Q: What is the starting design, and how does it sit on its target?

The target is glutaredoxin: METIDKIKQQIAENTILLYMKGSPKLPSCGFSSQASQALMACGEKFAYVDILQNPDIRAELPKYAQWPTFPQLWVEGELIGGCDIILEMFQKGELQPLIKEAAARNEGDAE

The starting binder is a nanobody: QVQLVESGGGLVQPGRSLRLSCAASGYPVSRGVMAWYRQAPGKQRELVASIYYADRTNYADSVKGRFTISRDNGKNTVYLQMNSLKPEDTAVYYCNVMYRDYWGQGTQVTVSS

A model of the two together, with the target as the first chain:
């Protein structure tokens, strides 16, 4: 499977997906730590990919996304943004409704 | 069914401006990452501008400072304002939902004396 096909599959299969350095339990940089903490505070499950353990994805995702940095939050197949956007939305009270509504739509599609 | 319909192209002299529109149906432009691509004869299609969630924008170096992408969520429409047009901007311009395979038919922009 080509790396780009793997990326497309991850984004399609995971309603809420965080590409980050490290994991939510053990983040490897401050930006990934802040983004994952804000996302965890939203109270819904999410998938993650540790790009330090996935160097092919680390190399290719910025080209696919046209977004050069990590972390990257993807929701329902669309890039929401990186750390600065995630934190801004969290501080404004906009992140949690986005996350909750996406999670609710995913459960509603289970037929 | 998703449809994207571009308009606003034409023939203009160098240094002039055009505004392209992309009317979308079946997909909310507010939720998507929207993009403009262009393709000149004999060349590969290239990304010109993109607009992300929270209206973060990105531009190709060749158009930075001259082109502006925007959207009107109420009209479900994406725009490309093209100022200070050059002959090198001559191309068919396509509207696209960046992470999905939804494309418009294109609109021709020709910049010539």
């Amino acid at each position: 499977m080509e790396t780009i096909d793997k990326i497309k599959q991850q984004i399609a299969e995971n309603t809420i997906l965080l590409y980050m350095k490290g994991s939510p339990k053990l983040p490897s940089c401050g930006f990934s730590s802040q983004a994952s903490q804000a996302l965890m505070a939203c109270g819904e499950k999410f998938a993650y990919v540790d790009i330090l353990q996935n160097p092919d994805i680390r190399a290719e995702l910025p080209k696919y996304a046209q977004w050069p940095t990590f972390p990257q939050l993807w929701v329902e197949g669309e890039l929401i943004g990186g750390c600065d956007i995630i934190l801004e939305m969290f501080q404004k009270g906009e992140l949690q409704p986005l996350i909750k509504e996406a999670a609710a739509r995913n459960e509603g599609d289970a037929e | 069914q998703v449809q994207l319909v571009e308009s606003g192209g034409g023939l203009v002299q160098p240094g002039r401006s055009l505004r392209l529109s992309c009317a979308a149906s079946g997909y909310p432009v507010s939720r998507g990452v929207m993009a403009w691509y262009r393709q000149a004869p004999g060349k590969q299609r290239e990304l010109v501008a993109s607009i992300y969630y929270a209206d973060r924008t990105n531009y190709a170096d060749s158009v930075k400072g001259r082109f502006t992408i925007s959207r009107d969520n109420g009209k479900n429409t994406v725009y490309l304002q093209m100022n200070s047009l050059k002959p090198e901007d001559t191309a068919v311009y396509y509207c696209n939902v960046m992470y999905r395979d939804y494309w418009g038919q294109g609109t021709q922009v020709t910049v010539s004396s």

A: All structures and changes in binding here are computed, with none measured. Residues are numbered sequentially along each chain, without an antibody numbering scheme.

In the binder's CDR3, Tyr99 nestles among target Tyr64, Ala65, Trp74 and Leu79 and hydrogen-bonds to the Ala65 backbone. Binder Arg100 pairs with target Glu78, which also takes hydrogen bonds from CDR1, while binder Arg31 pairs with target Glu76. In CDR2, Tyr52, Tyr53 and Arg56 cover a largely hydrophobic patch made of target Trp67, Leu79, Ile80, Ile85 and Met89. Each step is compared with the baseline, the best design so far.

Q: What happens with V33I in CDR1 and V97W in CDR3?

A: The pair scores far below the baseline. Binder Val33 has a backbone hydrogen bond to target Glu78, and Val97 grazes the same residue. The variant cannot be placed reliably, so its contacts are unknown. Both side chains grow, which may crowd this spot.

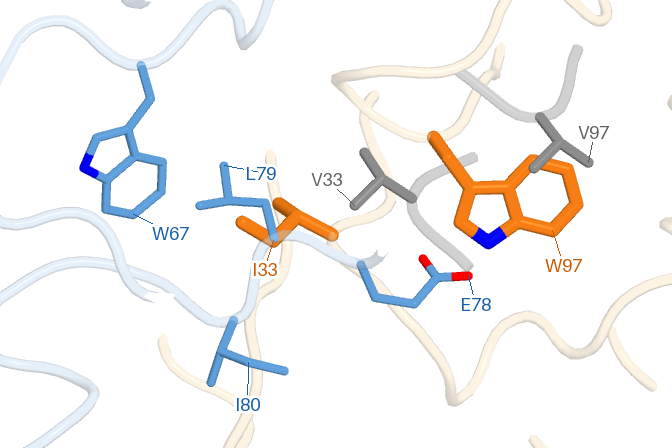
V33I and V97W near target Trp67, Glu78, Leu79 and Ile80, with old side chains gray, new ones orange and target residues blue. Dashes in these pictures mark polar contacts in a single prediction; a bond that most other predictions lack is treated as absent in the text.

Q: And Y27L in CDR1 with Y52D in CDR2?

A: Binding is predicted to be much weaker, with no dependable pose. Leucine lacks the hydroxyl with which Tyr27 can hydrogen-bond to target Glu78. Aspartate puts a charge where the Tyr52 ring lies against target Trp67 and Leu79. Either could be costly.

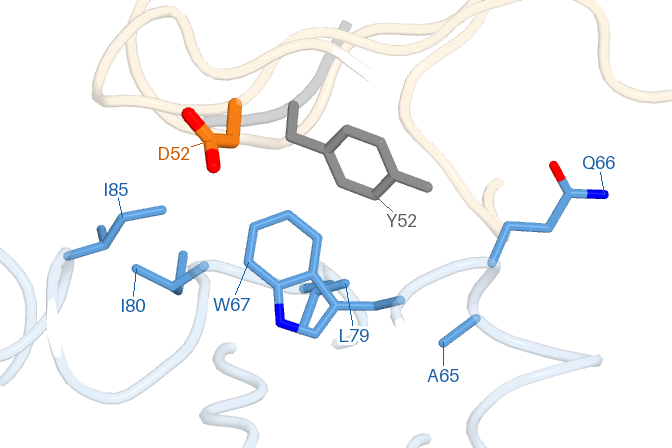
Y52D beside target Ala65, Gln66, Trp67 and Leu79.

Q: What about G32L in CDR1 with R56E in CDR2?

A: This scores far lower, and its position on the target is uncertain. Binder Arg56 lies along target Trp67 and Ile85 and forms a salt bridge with Asp84, which glutamate would be expected to repel. Leucine also adds bulk where Gly32 skims target Glu78.

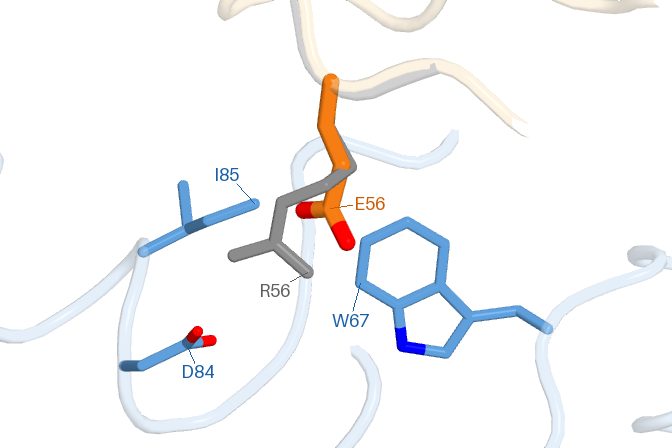
R56E overlaid on the baseline pose, with target Trp67, Asp84 and Ile85.

Q: How do Y53F, A54G and V97N fare?

A: They fall far below the baseline. Phe53 keeps the tyrosine's contact with target Ile80 and Met89, Gly54 loses the alanine's light touch on target Ile85, and Asn97 gains a hydrogen bond to target Glu78. These modest shifts don't explain so large a drop.

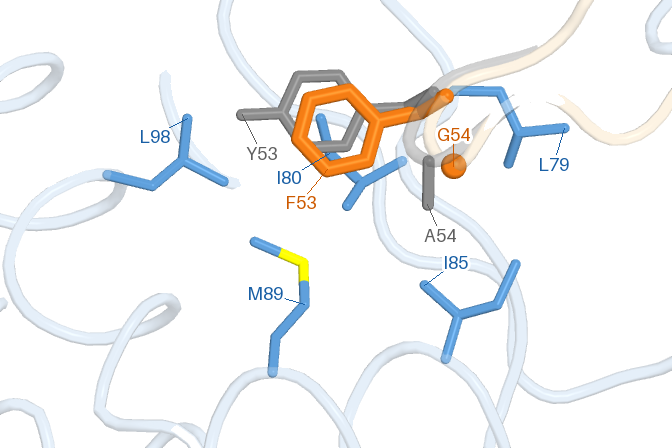
Y53F and A54G near target Ile80, Ile85 and Met89.

Q: What comes of Y52F and A54V, both in CDR2?

A: The variant is predicted to bind more tightly and becomes the baseline. Phe52 gives up the tyrosine's hydrogen bonding to the backbone of target Ala65 and Gln66, but rests against Gln66, Trp67 and Leu79. Val54 presses on target Ile85 and Met89, where alanine only brushed Ile85. Better hydrophobic coverage plausibly outweighs the lost polar contact, though neither mutation is tested alone.

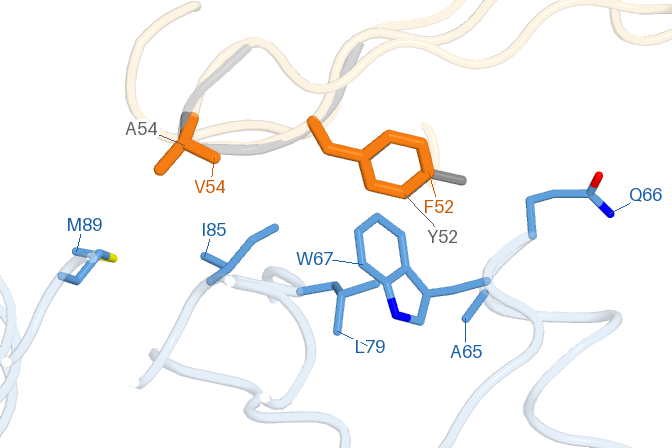
Y52F and A54V with target Gln66, Trp67, Leu79, Ile85 and Met89.

Q: What if R56W is combined with Y99M and R100K in CDR3?

A: The design scores far below the new baseline and has no clear pose. Tryptophan cannot keep the salt bridge to target Asp84, and methionine lacks the ring and hydroxyl that Tyr99 sets among target Tyr64, Ala65 and Trp74. Lysine preserves the charge facing target Glu78, though with fewer ways to hydrogen-bond.

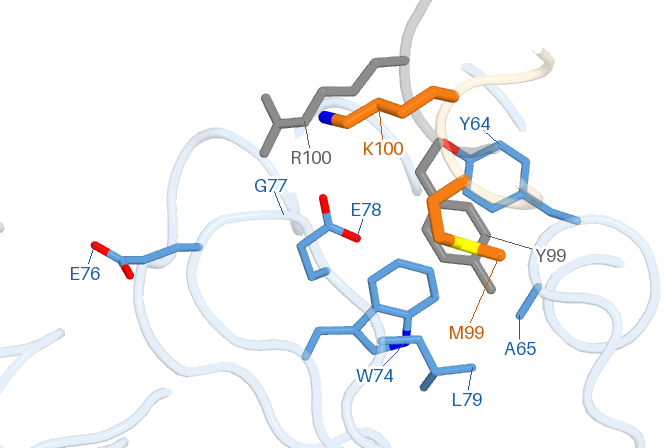
Y99M and R100K near target Tyr64, Ala65, Trp74, Glu76 and Glu78.

Q: How does Y27W do with V33I?

A: Much weaker binding is predicted, and the placement is unreliable. Both original residues hydrogen-bond to target Glu78, and both replacements are larger. V33I has now appeared in two large drops, which suggests limited room, although it has a partner each time.

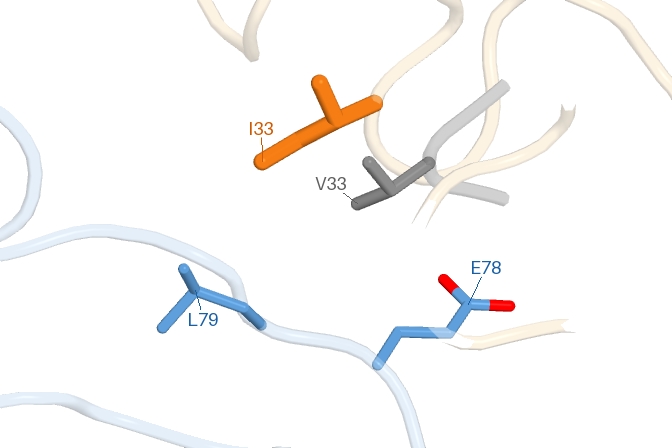
V33I beside target Glu78 and Leu79.

Q: And F52A with V54L?

A: That scores far lower. Ala52 loses the ring's contacts with target Gln66, Trp67 and Leu79. Leu54 keeps target Ile85 but trades Met89 for Glu88. At target Glu78, binder Val33 loses its backbone hydrogen bond while Arg100 adds side-chain contact. The missing ring is a likely cause, since it leaves hydrophobic surface uncovered.

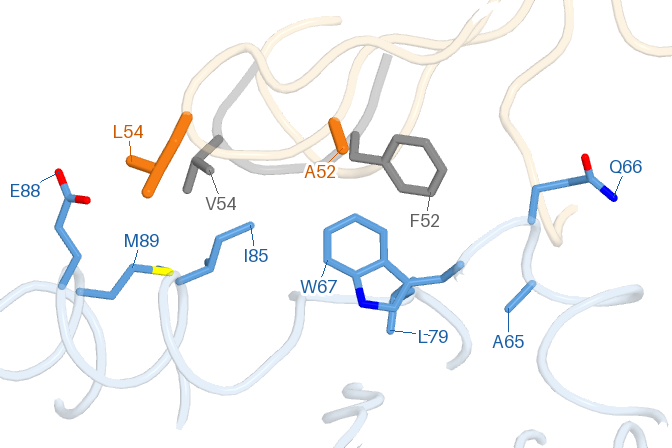
F52A and V54L with target Gln66, Trp67, Leu79, Ile85, Glu88 and Met89.

Q: What do Y53R, D55G and R100H do?

A: Together they score below the baseline. Tyr53 lies against target Ile80, Met89 and Leu98, whereas Arg53 only grazes Ile80 and Leu98. Position 55 makes no lasting contact before or after. His100 hydrogen-bonds to target Glu78, but gives up the arginine's salt bridge there and its bond to the target Glu76 backbone. Binder Arg31 moves against Glu78 and away from target Arg105, and Val33 loses its hydrogen bond. Any of these losses could contribute.

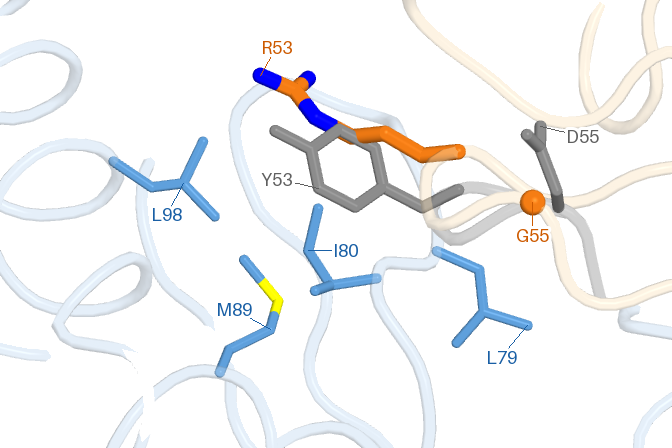
Y53R and D55G near target Ile80, Met89 and Leu98.

Q: And Y53R with P28T and V33T in CDR1?

A: This combination scores above the baseline and replaces it. Arg53 now settles against target Ile80, though without the tyrosine's reach to Met89 and Leu98. Thr33 only brushes target Glu78, losing the backbone hydrogen bond, and binder Val54 lets go of target Met89. Position 28 stays clear of the target. The contacts don't account for the gain, but it shows that Arg53 can be accommodated.

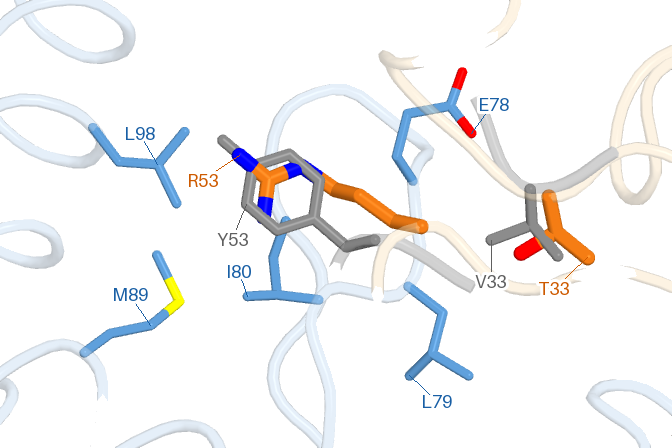
Y53R and V33T with target Glu78, Ile80, Met89 and Leu98.

Q: What happens with F52R and Y99R?

A: The nanobody is predicted to bind far more weakly, with no trustworthy pose. The Phe52 and Tyr99 rings both meet target Leu79, with Trp67 against one and Trp74 against the other. Charged, flexible side chains are probably poor substitutes on these surfaces.

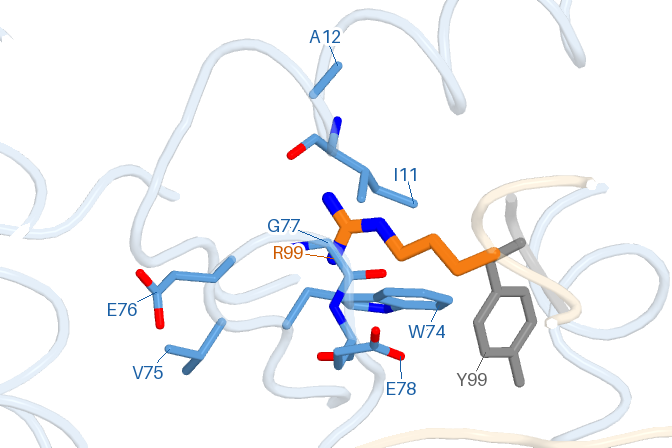
Y99R overlaid on the baseline pose, near target Trp74, Glu76, Gly77 and Glu78.

Q: How about R56M, Y99G and R100N?

A: They score far below the baseline, and the pose is unresolved. Neutral methionine and asparagine cannot form the salt bridges to target Asp84 and Glu78. Glycine removes the whole side chain that sits among target Tyr64, Ala65, Trp74 and Leu79. The cost can't be divided among them.

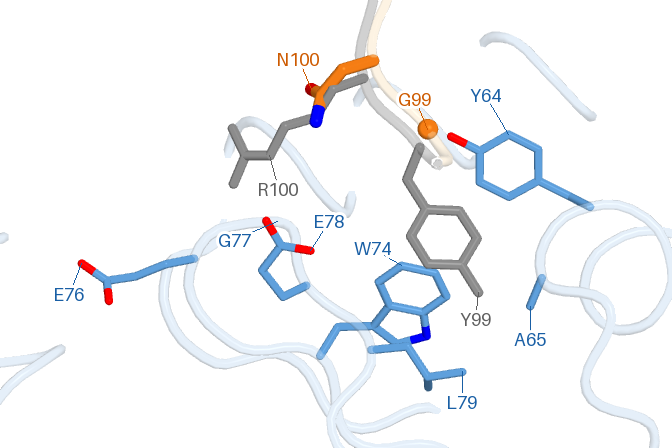
Y99G and R100N overlaid on the baseline pose, with target Tyr64, Trp74, Glu76 and Glu78.

Q: What does G32F with Y99L give?

A: A far lower score, again without a reliable placement. Leu99 is hydrophobic, but has neither a flat ring nor a hydroxyl to offer the target Ala65 backbone. Phe32 adds a large side chain where glycine just reaches target Glu78, so crowding is also possible.

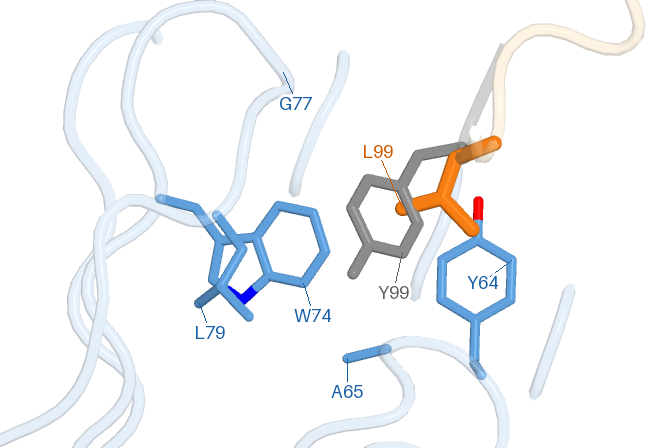
Y99L among target Tyr64, Ala65, Trp74 and Leu79.

Q: And Y27W with Y99G?

A: Predicted binding is much weaker, and no pose stands out. Tryptophan may not reproduce the Tyr27 hydrogen bond to target Glu78, and glycine would leave the site around target Tyr64 and Trp74 empty.

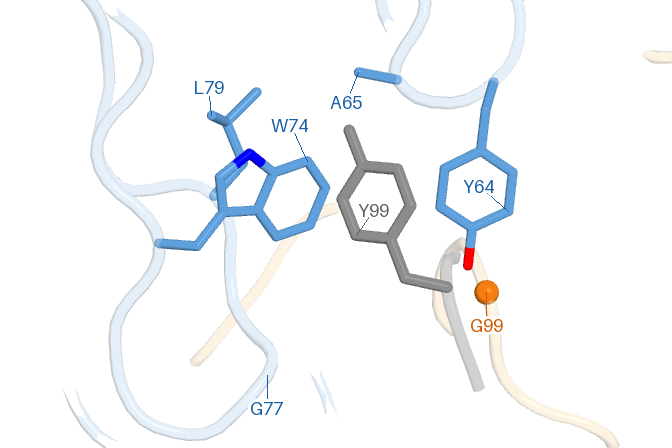
Y99G overlaid on the baseline pose, with target Tyr64, Ala65, Trp74 and Leu79.

Q: What follows from F52N, D55G and R56Y, all in CDR2?

A: The variant scores far below the baseline. Asn52 swaps the ring's contacts for hydrogen bonding to the backbone of target Leu79 and Ile80. Tyr56 lies against target Trp67 and Ile85 but has no salt bridge to Asp84, and Gly55 stays out of contact.

Other binder residues shift too. Thr33 gains a backbone hydrogen bond to target Glu78, and Arg53 pairs with target Glu76 while nearing the like-charged Arg105. Val54 loses target Ile85, and Asn58 loses its bond to the target Gln66 backbone. The new polar contacts apparently don't repay what is lost.

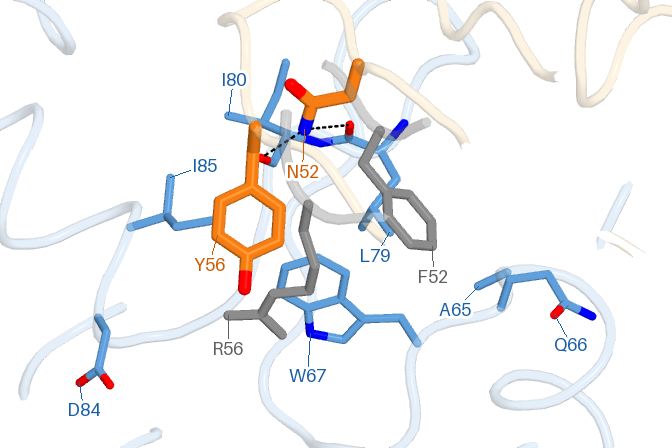
F52N and R56Y with target Trp67, Leu79, Ile80, Asp84 and Ile85.

Q: What about V29I in CDR1 with R100H?

A: It is predicted to bind more tightly and is carried forward as the baseline. His100 both hydrogen-bonds to target Glu78 and lies against it, replacing the arginine's salt bridge and its bond to the target Glu76 backbone. Position 29 has no lasting contact either way. The ring's close fit may help, but R100H also appeared in a lower-scoring variant, without that fit, so the credit stays with the pair.

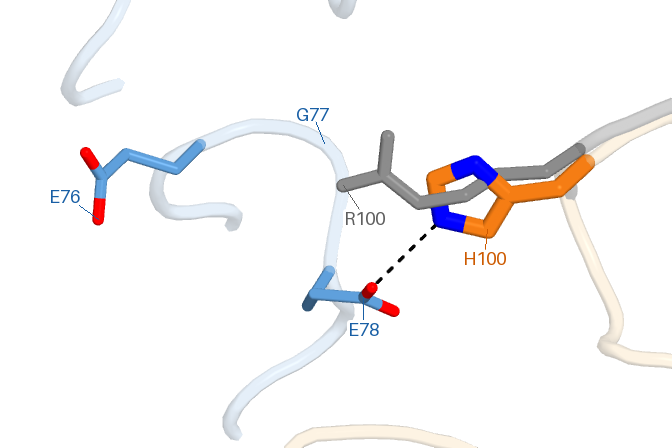
R100H beside target Glu76, Gly77 and Glu78.

Q: How do F52R, R53K and Y99I turn out?

A: They score far lower, with no convincing pose. Lysine is a mild change where Arg53 meets target Ile80. The other mutations remove both rings that flank target Leu79, which seems the likelier problem.

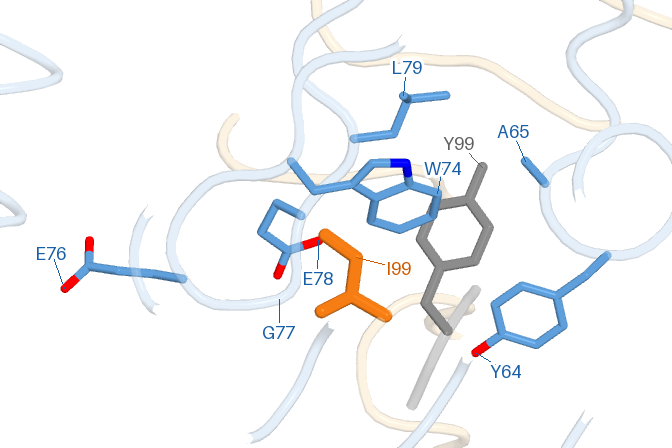
Y99I overlaid on the baseline pose, with target Tyr64, Ala65, Trp74 and Leu79.

Q: And R53P, V54L and Y99W?

A: Far weaker binding is expected, and the placement is uncertain. Proline gives up the arginine's reach toward target Ile80 and may distort CDR2. Leucine enlarges the valine lying against target Trp67 and Ile85. Trp99 is still aromatic, but is bulkier and lacks the hydroxyl.

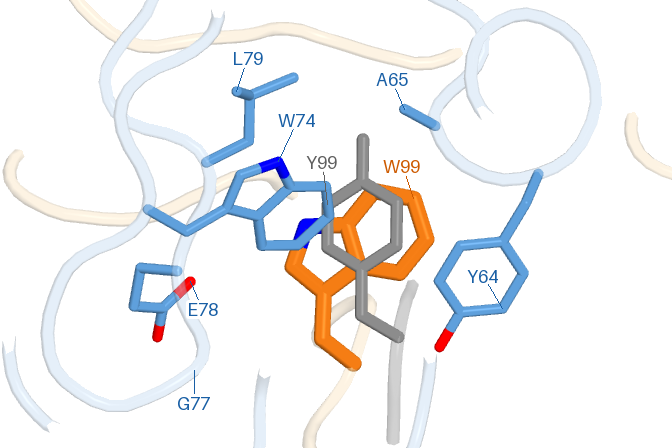
Y99W near target Tyr64, Ala65, Trp74 and Leu79.

Q: What happens with Y27N, N58H in CDR2, and Y99F?

A: The design scores far below the baseline. Asn27 loses the hydrogen bond to target Glu78, and His58 only brushes target Gln66, whose backbone Asn58 bonds to. Phe99 keeps target Tyr64, Ala65 and Trp74 but loses Leu79 and the Ala65 hydrogen bond. Binder His100 also stops lying against Glu78. The lost hydrogen bonds probably matter collectively.

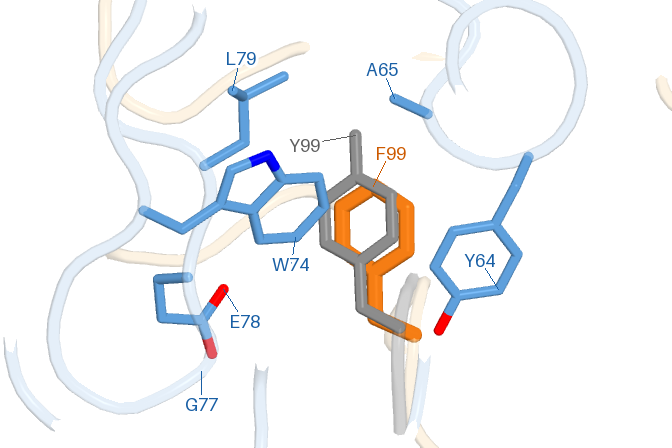
Y99F with target Tyr64, Ala65, Trp74 and Leu79.

Q: Which design is best overall?

A: The baseline reached with V29I and R100H, which also carries P28T, V33T, Y52F, Y53R and A54V. It scores far above the starting design, and its interface is predicted with confidence.

Its sequence is: QVQLVESGGGLVQPGRSLRLSCAASGYTISRGTMAWYRQAPGKQRELVASIFRVDRTNYADSVKGRFTISRDNGKNTVYLQMNSLKPEDTAVYYCNVMYHDYWGQGTQVTVSS

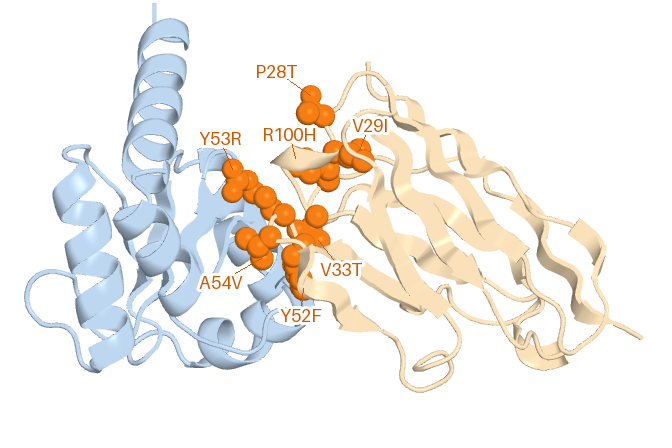
The final complex, with the target pale blue, the binder pale orange and side chains that differ from the start as orange spheres.

Q: What does this target want from a binder?

A: The predictions favor an aromatic ring on each side of target Leu79. Tyrosine at binder position 99 fills the site by target Tyr64 and Trp74 and bonds to the Ala65 backbone. Every variant replacing it scores far lower, though always with other mutations present. Position 52 needs a ring against target Trp67 but can do without the hydroxyl. Nearby, valine at 54 suits target Trp67 and Ile85, and arginine at 53 is tolerated against target Ile80.

Around that core, the predictions favor partners for the target's acidic residues: Arg56 for Asp84, Arg31 for Glu76, and the hydrogen-bonding Tyr27 and His100 for Glu78. Binder Asn58 bonds to the backbone of target Gln66, while Leu47 and Met98 rest against that residue.

They argue against small or charged side chains at 52, any replacement at 27 or 99, loss of the positive charge at 56, and extra bulk at 32 or 33. Because the mutations come in groups, each of these preferences remains an inference.